# Antibody Fv mutants against a dinitrogenase iron-molybdenum cofactor protein

The target was the dinitrogenase iron-molybdenum cofactor protein from Methanomicrobiales.

Target sequence: MMVCVTSKGPGPDDLAEERFGRSPYFLFRDTEGGEWSSVANEFADAAGGVGPRAAQVLIDRGARVLITGNVGGNALAVIQAAGIEIYMYRESGTAGDAFQKFTAGQLKKFA

Starting Fv, with heavy (HC) and light (LC) chains each numbered sequentially: VH: QVQLQESGPGLVKPSETLSLTCTVSGFSPRGSVIHWVRQAPGKGLEWLGVIYPAGITYYNTPFTSRLTISVDTSKNQFSLKLSSVTAADTAVYYCAREYDSALDHWGQGTLVTVSS VL: EIVLTQSPDFQSVTPKEKVTITCRASQSVKKLLHWYQQKPDQSPKLLIKHISTLQSGIPSRFSGSGSGTDFTLTINSLEAEDAATYYCQQSANEPLTFGQGTKLEIK

Predicted structure:
Amino acid sequence: MMVCVTSKGPGPDDLAEERFGRSPYFLFRDTEGGEWSSVANEFADAAGGVGPRAAQVLIDRGARVLITGNVGGNALAVIQAAGIEIYMYRESGTAGDAFQKFTAGQLKKFA
Amino acid sequence: QVQLQESGPGLVKPSETLSLTCTVSGFSPRGSVIHWVRQAPGKGLEWLGVIYPAGITYYNTPFTSRLTISVDTSKNQFSLKLSSVTAADTAVYYCAREYDSALDHWGQGTLVTVSS
Amino acid sequence: EIVLTQSPDFQSVTPKEKVTITCRASQSVKKLLHWYQQKPDQSPKLLIKHISTLQSGIPSRFSGSGSGTDFTLTINSLEAEDAATYYCQQSANEPLTFGQGTKLEIK
Repeated sequence: MMVCVTSKGPGPDDLAEERFGRSPYFLFRDTEGGEWSSVANEFADAAGGVGPRAAQVLIDRGARVLITGNVGGNALAVIQAAGIEIYMYRESGTAGDAFQKFTAGQLKKFA
Repeated sequence: QVQLQESGPGLVKPSETLSLTCTVSGFSPRGSVIHWVRQAPGKGLEWLGVIYPAGITYYNTPFTSRLTISVDTSKNQFSLKLSSVTAADTAVYYCAREYDSALDHWGQGTLVTVSS
Repeated sequence: EIVLTQSPDFQSVTPKEKVTITCRASQSVKKLLHWYQQKPDQSPKLLIKHISTLQSGIPSRFSGSGSGTDFTLTINSLEAEDAATYYCQQSANEPLTFGQGTKLEIK
């Protein structure tokens, strides 16, 4: 399944980002293997509408799981309406570390 | 095949409510972003607003008090209502699907004339 | 609101010529700049998204370039079927805005 991780940089060795809507990057990796891909968040500095537009990036890329530190408001509504599961990562580590913890079953599911 | 088709009355009286439907096929309305755009005869394109999944809407500032965009996912239909219309609202109305931040598919458009 | 200003408003062109249309944004739109073609009595058609990504089914004579605030649509060898109005559009900030349009006619 396709997994999205919010990240401060374009690669899995970059630090994970706790913010969803204003995350600098969205990183994608399938749990069944393959390479990481990244999308710069062109909306990170926008005046408004940031959350739903960020959530739509996940939907358009076929993500089934989001790993992030915080999400709420309209972004949460859009993500949940799409049936995307959310797991929390709020500790110091890379986007790759967050992904590995998810695949190991070590992340807590958001509500 | 992705398709969108606008429908509604072609003639609306001043001060009444313009009501349009966008029927979609070839993609799921539940996870989709639909924009409404209009074009007055001989003029350019004017963005009206957008609806995101979960019914989250944003409207262009001049229309905030008059415009309602909604979705009925069970009927594969998006709707637009514009209240208190005047002759300035005469235009071809389009619905368009957003994918990857661009409007990749558009309906054929429907002309609405506001006239006494 | 981000204003997009296209140039020229109108151009009469000979087939096989290179055509350049510019779009200037009042502030940075990053890569979120798209181009549409609208033929008479038809709906707009997406040609290019994200500055330079050519859409499936669009002839390779169309290309896009630019960055930030200054963008260009190029038709390298104009065909008669390219007579249309062209719009740039930004999706960086709401409200979404379009340029005023550039009408191309065949001499």

All structures and outcomes here were computed rather than measured, so real binding may differ.

## LC lysine 31 to phenylalanine and LC leucine 32 to arginine

Predicted affinity fell sharply, and the starting design remained the running best. In CDR-L1, LC Leu32 had rested against the target's Glu42 and Phe43, while LC Lys31 had grazed Glu42. The mutant could not be placed reliably on the target, so its contacts were unknown. Losing a nonpolar partner for Phe43 may have hurt, but either mutation could have been responsible.

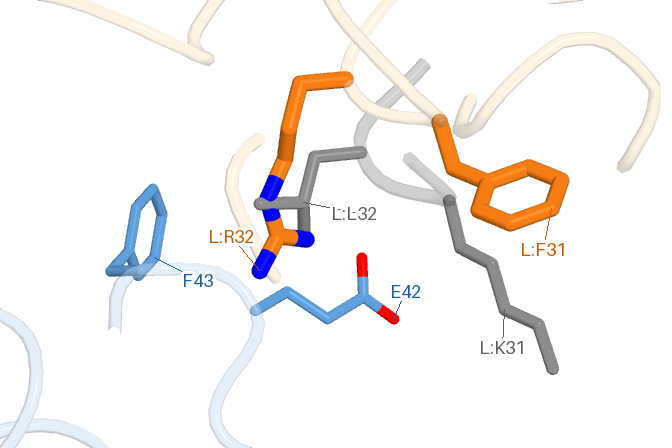
LC lysine 31 to phenylalanine and leucine 32 to arginine, with old side chains in gray, new ones in orange, and target Glu42 and Phe43 in blue. Only one of the repeated predictions is pictured each time, with dashes for its possible hydrogen bonds; a bond that most other predictions lack is treated as absent in the text.

## LC alanine 92 to lysine

This mutant outperformed the starting design in silico and became the running best. LC Ala92, in CDR-L3, had hydrogen-bonded through its backbone to target Arg53. Lysine kept that bond and added a salt bridge to target Asp45. A long, positive side chain probably suited this acidic loop, and the gain came even though HC Glu98 now lay near the like charge of target Asp60.

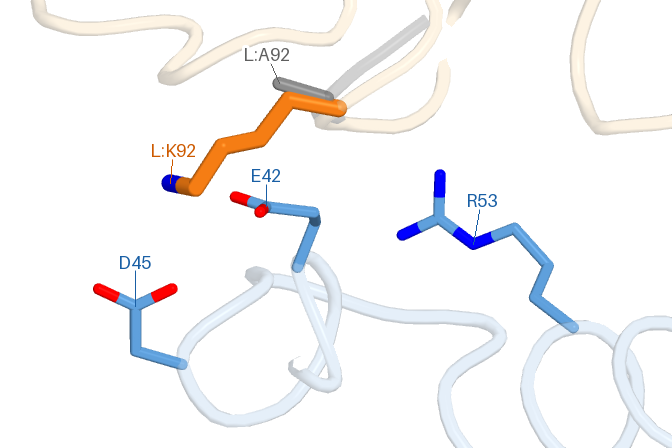
LC alanine 92 to lysine, with target Glu42, Asp45 and Arg53.

## LC asparagine 93 to aspartate

The calculation was essentially indifferent, and the mutation was not kept. Both residues at this CDR-L3 position hydrogen-bonded to the backbone of target Ala47. Aspartate has nearly the shape of asparagine, and its charge brought no evident advantage.

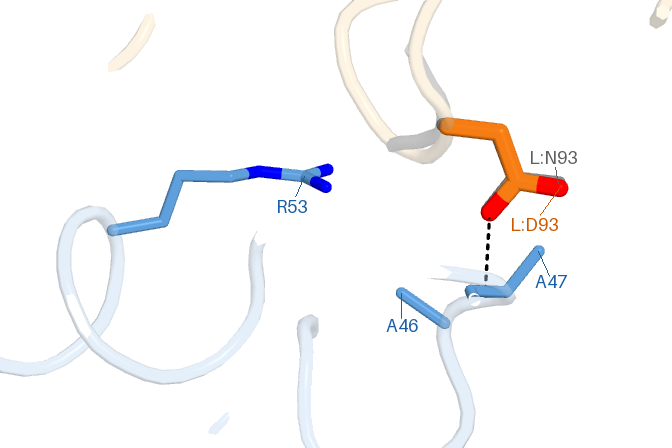
LC asparagine 93 to aspartate, with target Ala46, Ala47 and Arg53.

## LC lysine 30 to arginine and LC lysine 92 to tryptophan

The pair was strongly disfavored by the calculation and was dropped. LC Arg30, in CDR-L1, preserved the salt bridge to target Asp45 but not the lysine's packing against Glu42. LC Trp92 kept the backbone bond to target Arg53, lay against Asp45 and Ala46, and hydrogen-bonded to the backbone of Glu42, yet it could not replace the lysine's salt bridge. In CDR-H3, HC Tyr99 and Asp100 also lost their hydrogen bonds with target Asp60. The new packing apparently did not make up for these losses.

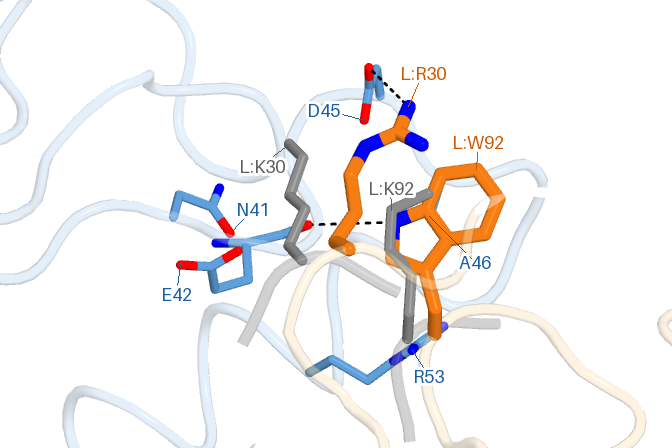
LC lysine 30 to arginine and lysine 92 to tryptophan, with target Glu42, Asp45, Ala46 and Arg53.

## LC leucine 32 to phenylalanine

The mutant underperformed the running best in silico, so leucine stayed. Phenylalanine touched the same target residues, Glu42 and Phe43, and nearby LC residues even gained contacts with Glu42 and Ala47. However, the hydrogen bonds from HC Tyr99 and Asp100 to target Asp60 disappeared again. The larger ring may have shifted how the Fv sat, helping one side of the interface at the other's expense.

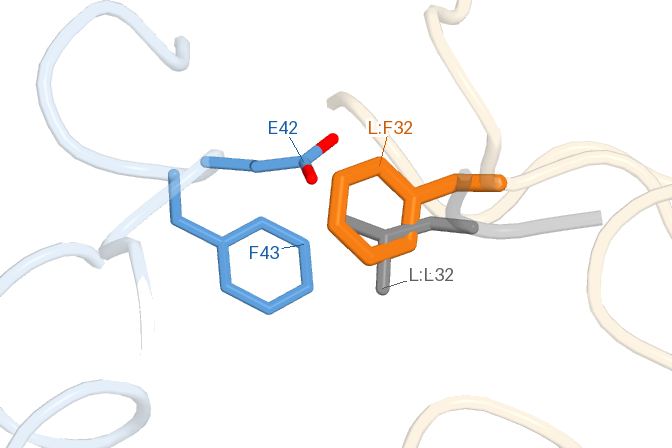
LC leucine 32 to phenylalanine, with target Glu42 and Phe43.

## HC tyrosine 99 to phenylalanine and LC lysine 31 to serine

Predicted affinity rose, and both mutations entered the running best. HC Phe99 still packed against target Asp60, although the tyrosine's hydrogen bond to that residue's backbone was gone. Where LC Lys31 had only brushed target Glu42, serine hydrogen-bonded to it through both backbone and side chain. A short hydroxyl side chain may have met the glutamate more readily than a flexible lysine, but neither mutation was tested alone.

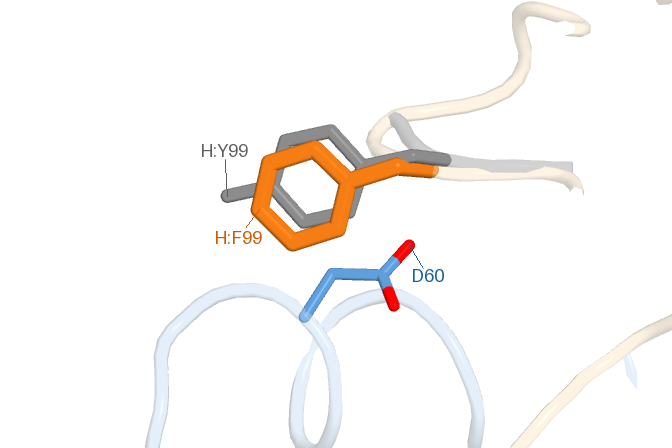
HC tyrosine 99 to phenylalanine, with target Asp60.

## HC tyrosine 52 to tryptophan and LC lysine 92 to isoleucine

A large fall in predicted affinity left the running best unchanged. HC Tyr52, in CDR-H2, had lain against the target's helical Pro52 and Arg53. Tryptophan retained only the proline contact, and nearby HC Tyr58 lost its hold on target Gly49, Pro52 and Asn74. LC Ile92 touched target Phe43 and made a backbone bond to Arg53, but gave up the salt bridge to Asp45. Crowding in CDR-H2 and the missing charge were both plausible causes.

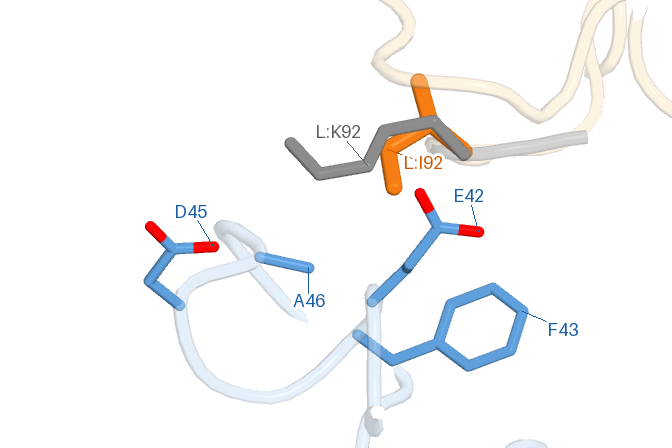
LC lysine 92 to isoleucine, with target Glu42, Phe43, Asp45 and Ala46.

## LC asparagine 93 to phenylalanine

This mutant roughly tied with the running best in silico and was set aside. LC Asn93 had packed against target Ala47 and hydrogen-bonded to its backbone, whereas phenylalanine leaned on Ala46. Along this alanine-rich stretch of loop, a nonpolar contact seemed a fair exchange for a polar one.

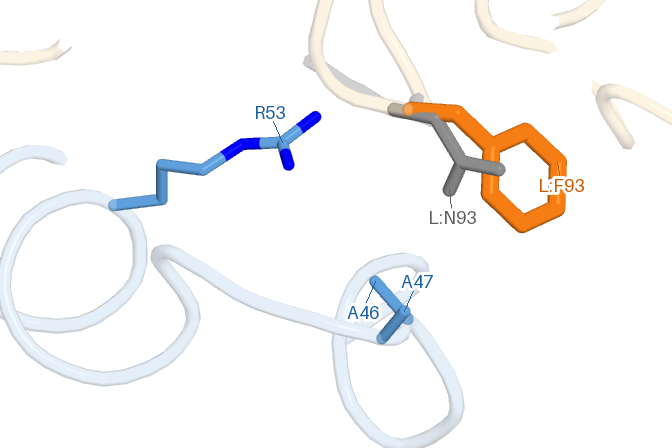
LC asparagine 93 to phenylalanine, with target Ala46, Ala47 and Arg53.

## LC lysine 30 to arginine

Predicted affinity held about steady, and lysine was retained. Either residue packed against target Glu42 and formed a salt bridge with Asp45, suggesting that positive charge mattered more than the group carrying it. The result also pointed to LC Trp92 as the likelier cause of the earlier drop with this arginine, although the background had since changed.

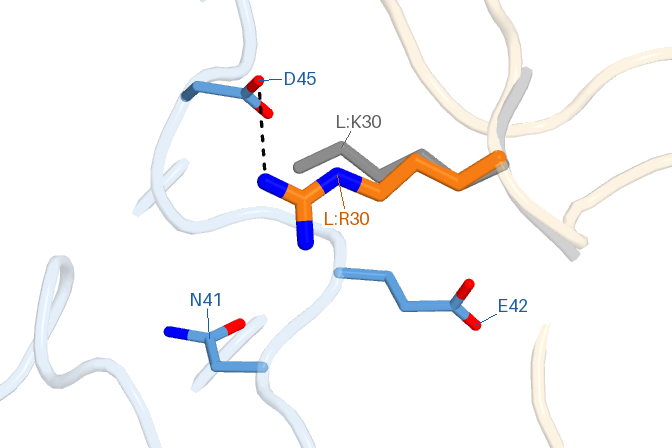
LC lysine 30 to arginine, with target Asn41, Glu42 and Asp45.

## HC alanine 54 to tryptophan and LC serine 91 to valine

The calculation heavily disfavored this mutant, and neither mutation was carried forward. HC Ala54, in CDR-H2, had sat against target Ala77, while tryptophan instead reached Ala81, a helical turn away. In CDR-L3, LC Val91 kept the serine's backbone bond to target Arg53. The changed contact made the bulky tryptophan the stronger suspect, though this pair alone could not establish that.

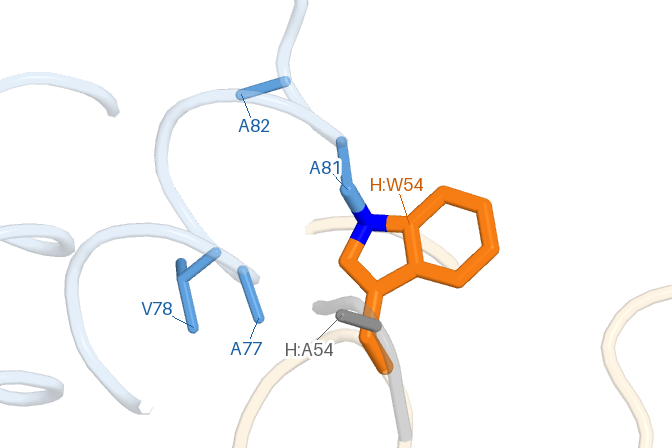
HC alanine 54 to tryptophan, with target Ala77, Val78, Ala81 and Ala82.

## HC glycine 31 to threonine and HC aspartate 100 to phenylalanine

Favored by the calculation, this mutant became the running best. In CDR-H1, HC Gly31 had only skimmed target Gln56 and Ile59. Threonine made a backbone hydrogen bond to Gln56 and packed against Ala82, while neighboring HC Arg30 gained a hydrogen bond to the backbone of target Ala81.

HC Phe100 surrendered the aspartate's salt bridge with target Arg61, but kept the backbone bond to Asp60 and lay against both residues. Broader packing and the removal of a negative charge beside Asp60 may have compensated. The credit could not be divided between the mutations.

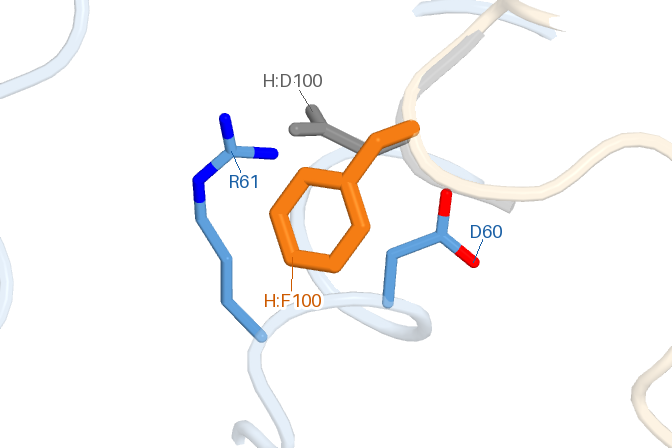
HC aspartate 100 to phenylalanine, with target Asp60 and Arg61.

## HC phenylalanine 100 to leucine

Predicted affinity hardly moved, so phenylalanine stayed. Leucine reproduced the backbone bond to target Asp60 and the packing against Asp60 and Arg61. An aromatic ring therefore seemed unnecessary when another sizable nonpolar side chain covered the same surface.

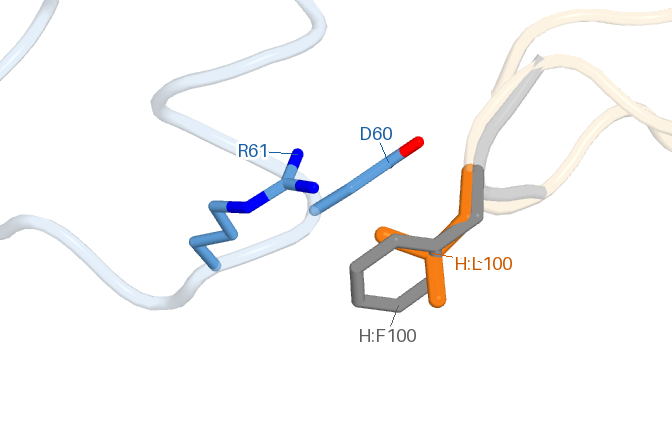
HC phenylalanine 100 to leucine, with target Asp60 and Arg61.

## HC valine 33 to phenylalanine and HC phenylalanine 100 to tyrosine

This combination underperformed in silico and was discarded. HC Tyr100 made the same contacts as phenylalanine. In CDR-H1, HC Phe33 extended the valine's contact with target Gln56 to Ile59, and HC Glu98 gained a salt bridge to target Arg53 and contacts with Gln56. Against that, HC Thr31 lost its bond to Gln56, and HC Tyr58 came away from target Gly49 and Pro52. Bulk at HC position 33 may have displaced its neighbors, although a cost from the new hydroxyl could not be excluded.

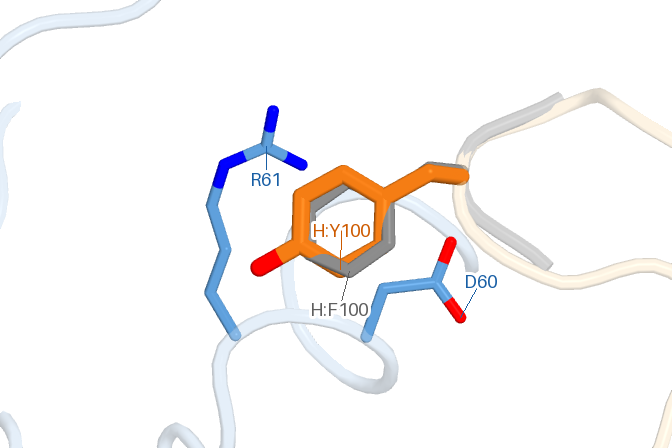
HC phenylalanine 100 to tyrosine, with target Asp60 and Arg61.

## LC serine 91 to tyrosine

The calculation showed no clear preference, and serine was kept. Tyrosine preserved the backbone bond to target Arg53 and added packing against Phe43 and Arg53. There was evidently room for a ring, but the contacts did not explain why filling it brought no gain.

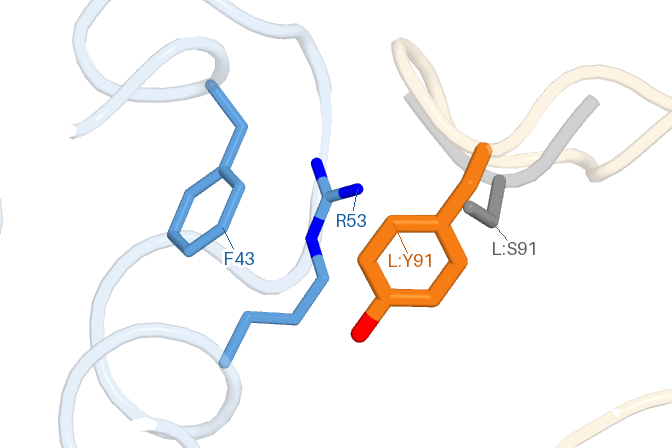
LC serine 91 to tyrosine, with target Phe43 and Arg53.

## HC arginine 30 to glutamate and HC tyrosine 52 to valine

Predicted affinity fell, and the running best stood. HC Glu30 lost the arginine's bond to the backbone of target Ala81 and found no stable partner. HC Val52 made only glancing contact with target Pro52 and Val78, where tyrosine had packed against Pro52 and Arg53. Hydrogen bonds from HC Tyr58, LC Ser91 and LC Asn93 to the target also vanished. Valine was probably too short to replace the ring, but both mutations removed contacts and either could have contributed.

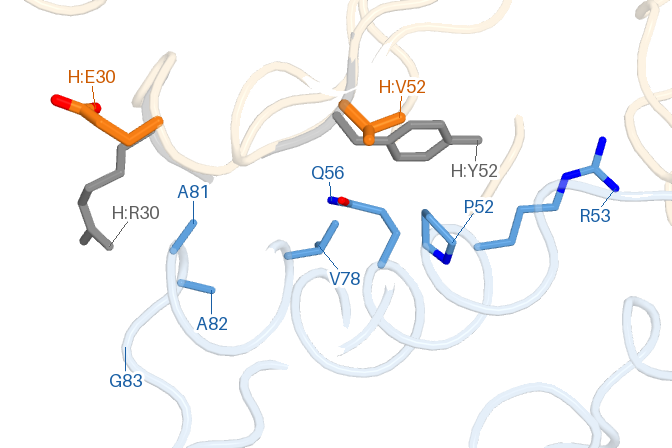
HC arginine 30 to glutamate and tyrosine 52 to valine, with target residues including Pro52, Arg53, Val78 and Ala81.

## HC alanine 54 to tryptophan

On its own, this mutation underperformed by a wide margin in silico and was rejected. Tryptophan kept the alanine's contact with target Ala77 and added Ala81, while LC Asn93 stopped packing against target Ala47. These modest changes did not explain so large a drop, though a big ring may have been hard to fit against the helix. The tryptophan could thus have accounted for the earlier loss alongside LC Val91.

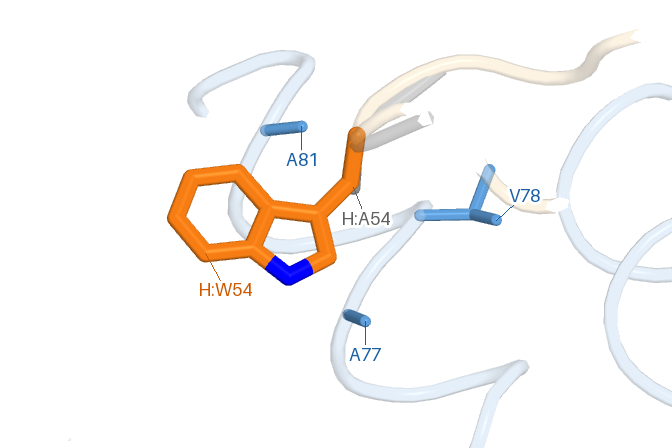
HC alanine 54 to tryptophan, with target Ala77, Val78 and Ala81.

## HC glycine 55 to serine and LC asparagine 93 to aspartate

Predicted affinity was about the same, and neither mutation was adopted. HC position 55, in CDR-H2, had no consistent target contact as glycine or serine. LC Asp93 lost the asparagine's hydrogen bond and packing with target Ala47, and only lightly touched Ala46, Ala47 and Arg53. Together with the other substitutions there, this suggested that LC position 93 contributed little.

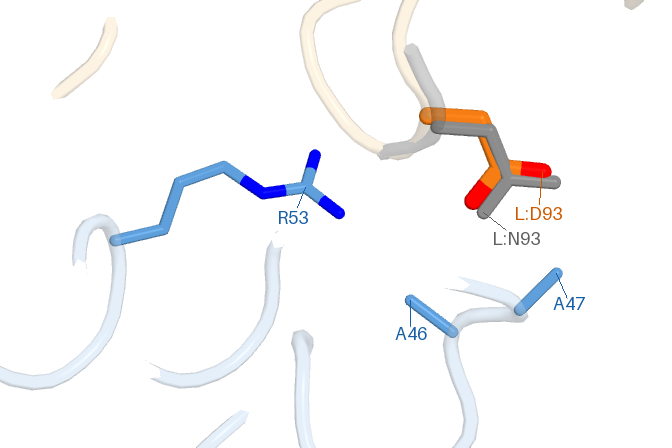
LC asparagine 93 to aspartate, with target Ala46, Ala47 and Arg53.

## The final design and what the predictions favored

The best design overall combined HC glycine 31 to threonine, tyrosine 99 to phenylalanine and aspartate 100 to phenylalanine with LC lysine 31 to serine and alanine 92 to lysine. It far outperformed the starting design in silico, and its interface was predicted with confidence.

Final sequence: VH: QVQLQESGPGLVKPSETLSLTCTVSGFSPRTSVIHWVRQAPGKGLEWLGVIYPAGITYYNTPFTSRLTISVDTSKNQFSLKLSSVTAADTAVYYCAREFFSALDHWGQGTLVTVSS VL: EIVLTQSPDFQSVTPKEKVTITCRASQSVKSLLHWYQQKPDQSPKLLIKHISTLQSGIPSRFSGSGSGTDFTLTINSLEAEDAATYYCQQSKNEPLTFGQGTKLEIK

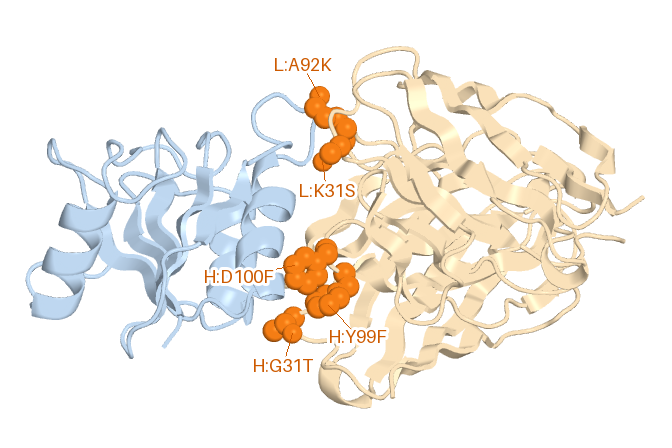
The whole final complex, with the target in pale blue, the binder in pale orange, and side chains that differ from the start as orange spheres.

At the target's acidic loop, the predictions favored positive charges facing Asp45: lysine at LC 92, and lysine or arginine at LC 30. Leucine was preferred to phenylalanine at LC 32, against target Glu42 and Phe43. A small hydrogen-bonding serine at LC 31 was favored jointly with phenylalanine at HC 99.

Along the target's helices, the predictions favored well-fitted packing supported by backbone hydrogen bonds. Phenylalanine or leucine at HC 100 covered target Asp60 and Arg61, in designs where HC Thr31 met Gln56 and Ala82. The best design also kept HC Tyr52 and Tyr58 around target Pro52, HC Val33 against Gln56, and HC Arg30 bonded to Ala81. HC Pro53, Ala54 and Ile56 lined target Val78, Ala77 and Asn74, respectively.

The clearest thing to avoid was tryptophan in place of the small HC Ala54. Replacing HC Tyr52, enlarging HC Val33 and exchanging LC Lys92 for a hydrophobic residue were also disfavored, though each was tested only in a pair. Tyrosine at LC 91 and the substitutions at LC 93 and HC 55 were tolerated without benefit. Extra local contacts often failed to raise predicted affinity, especially when established contacts elsewhere were lost.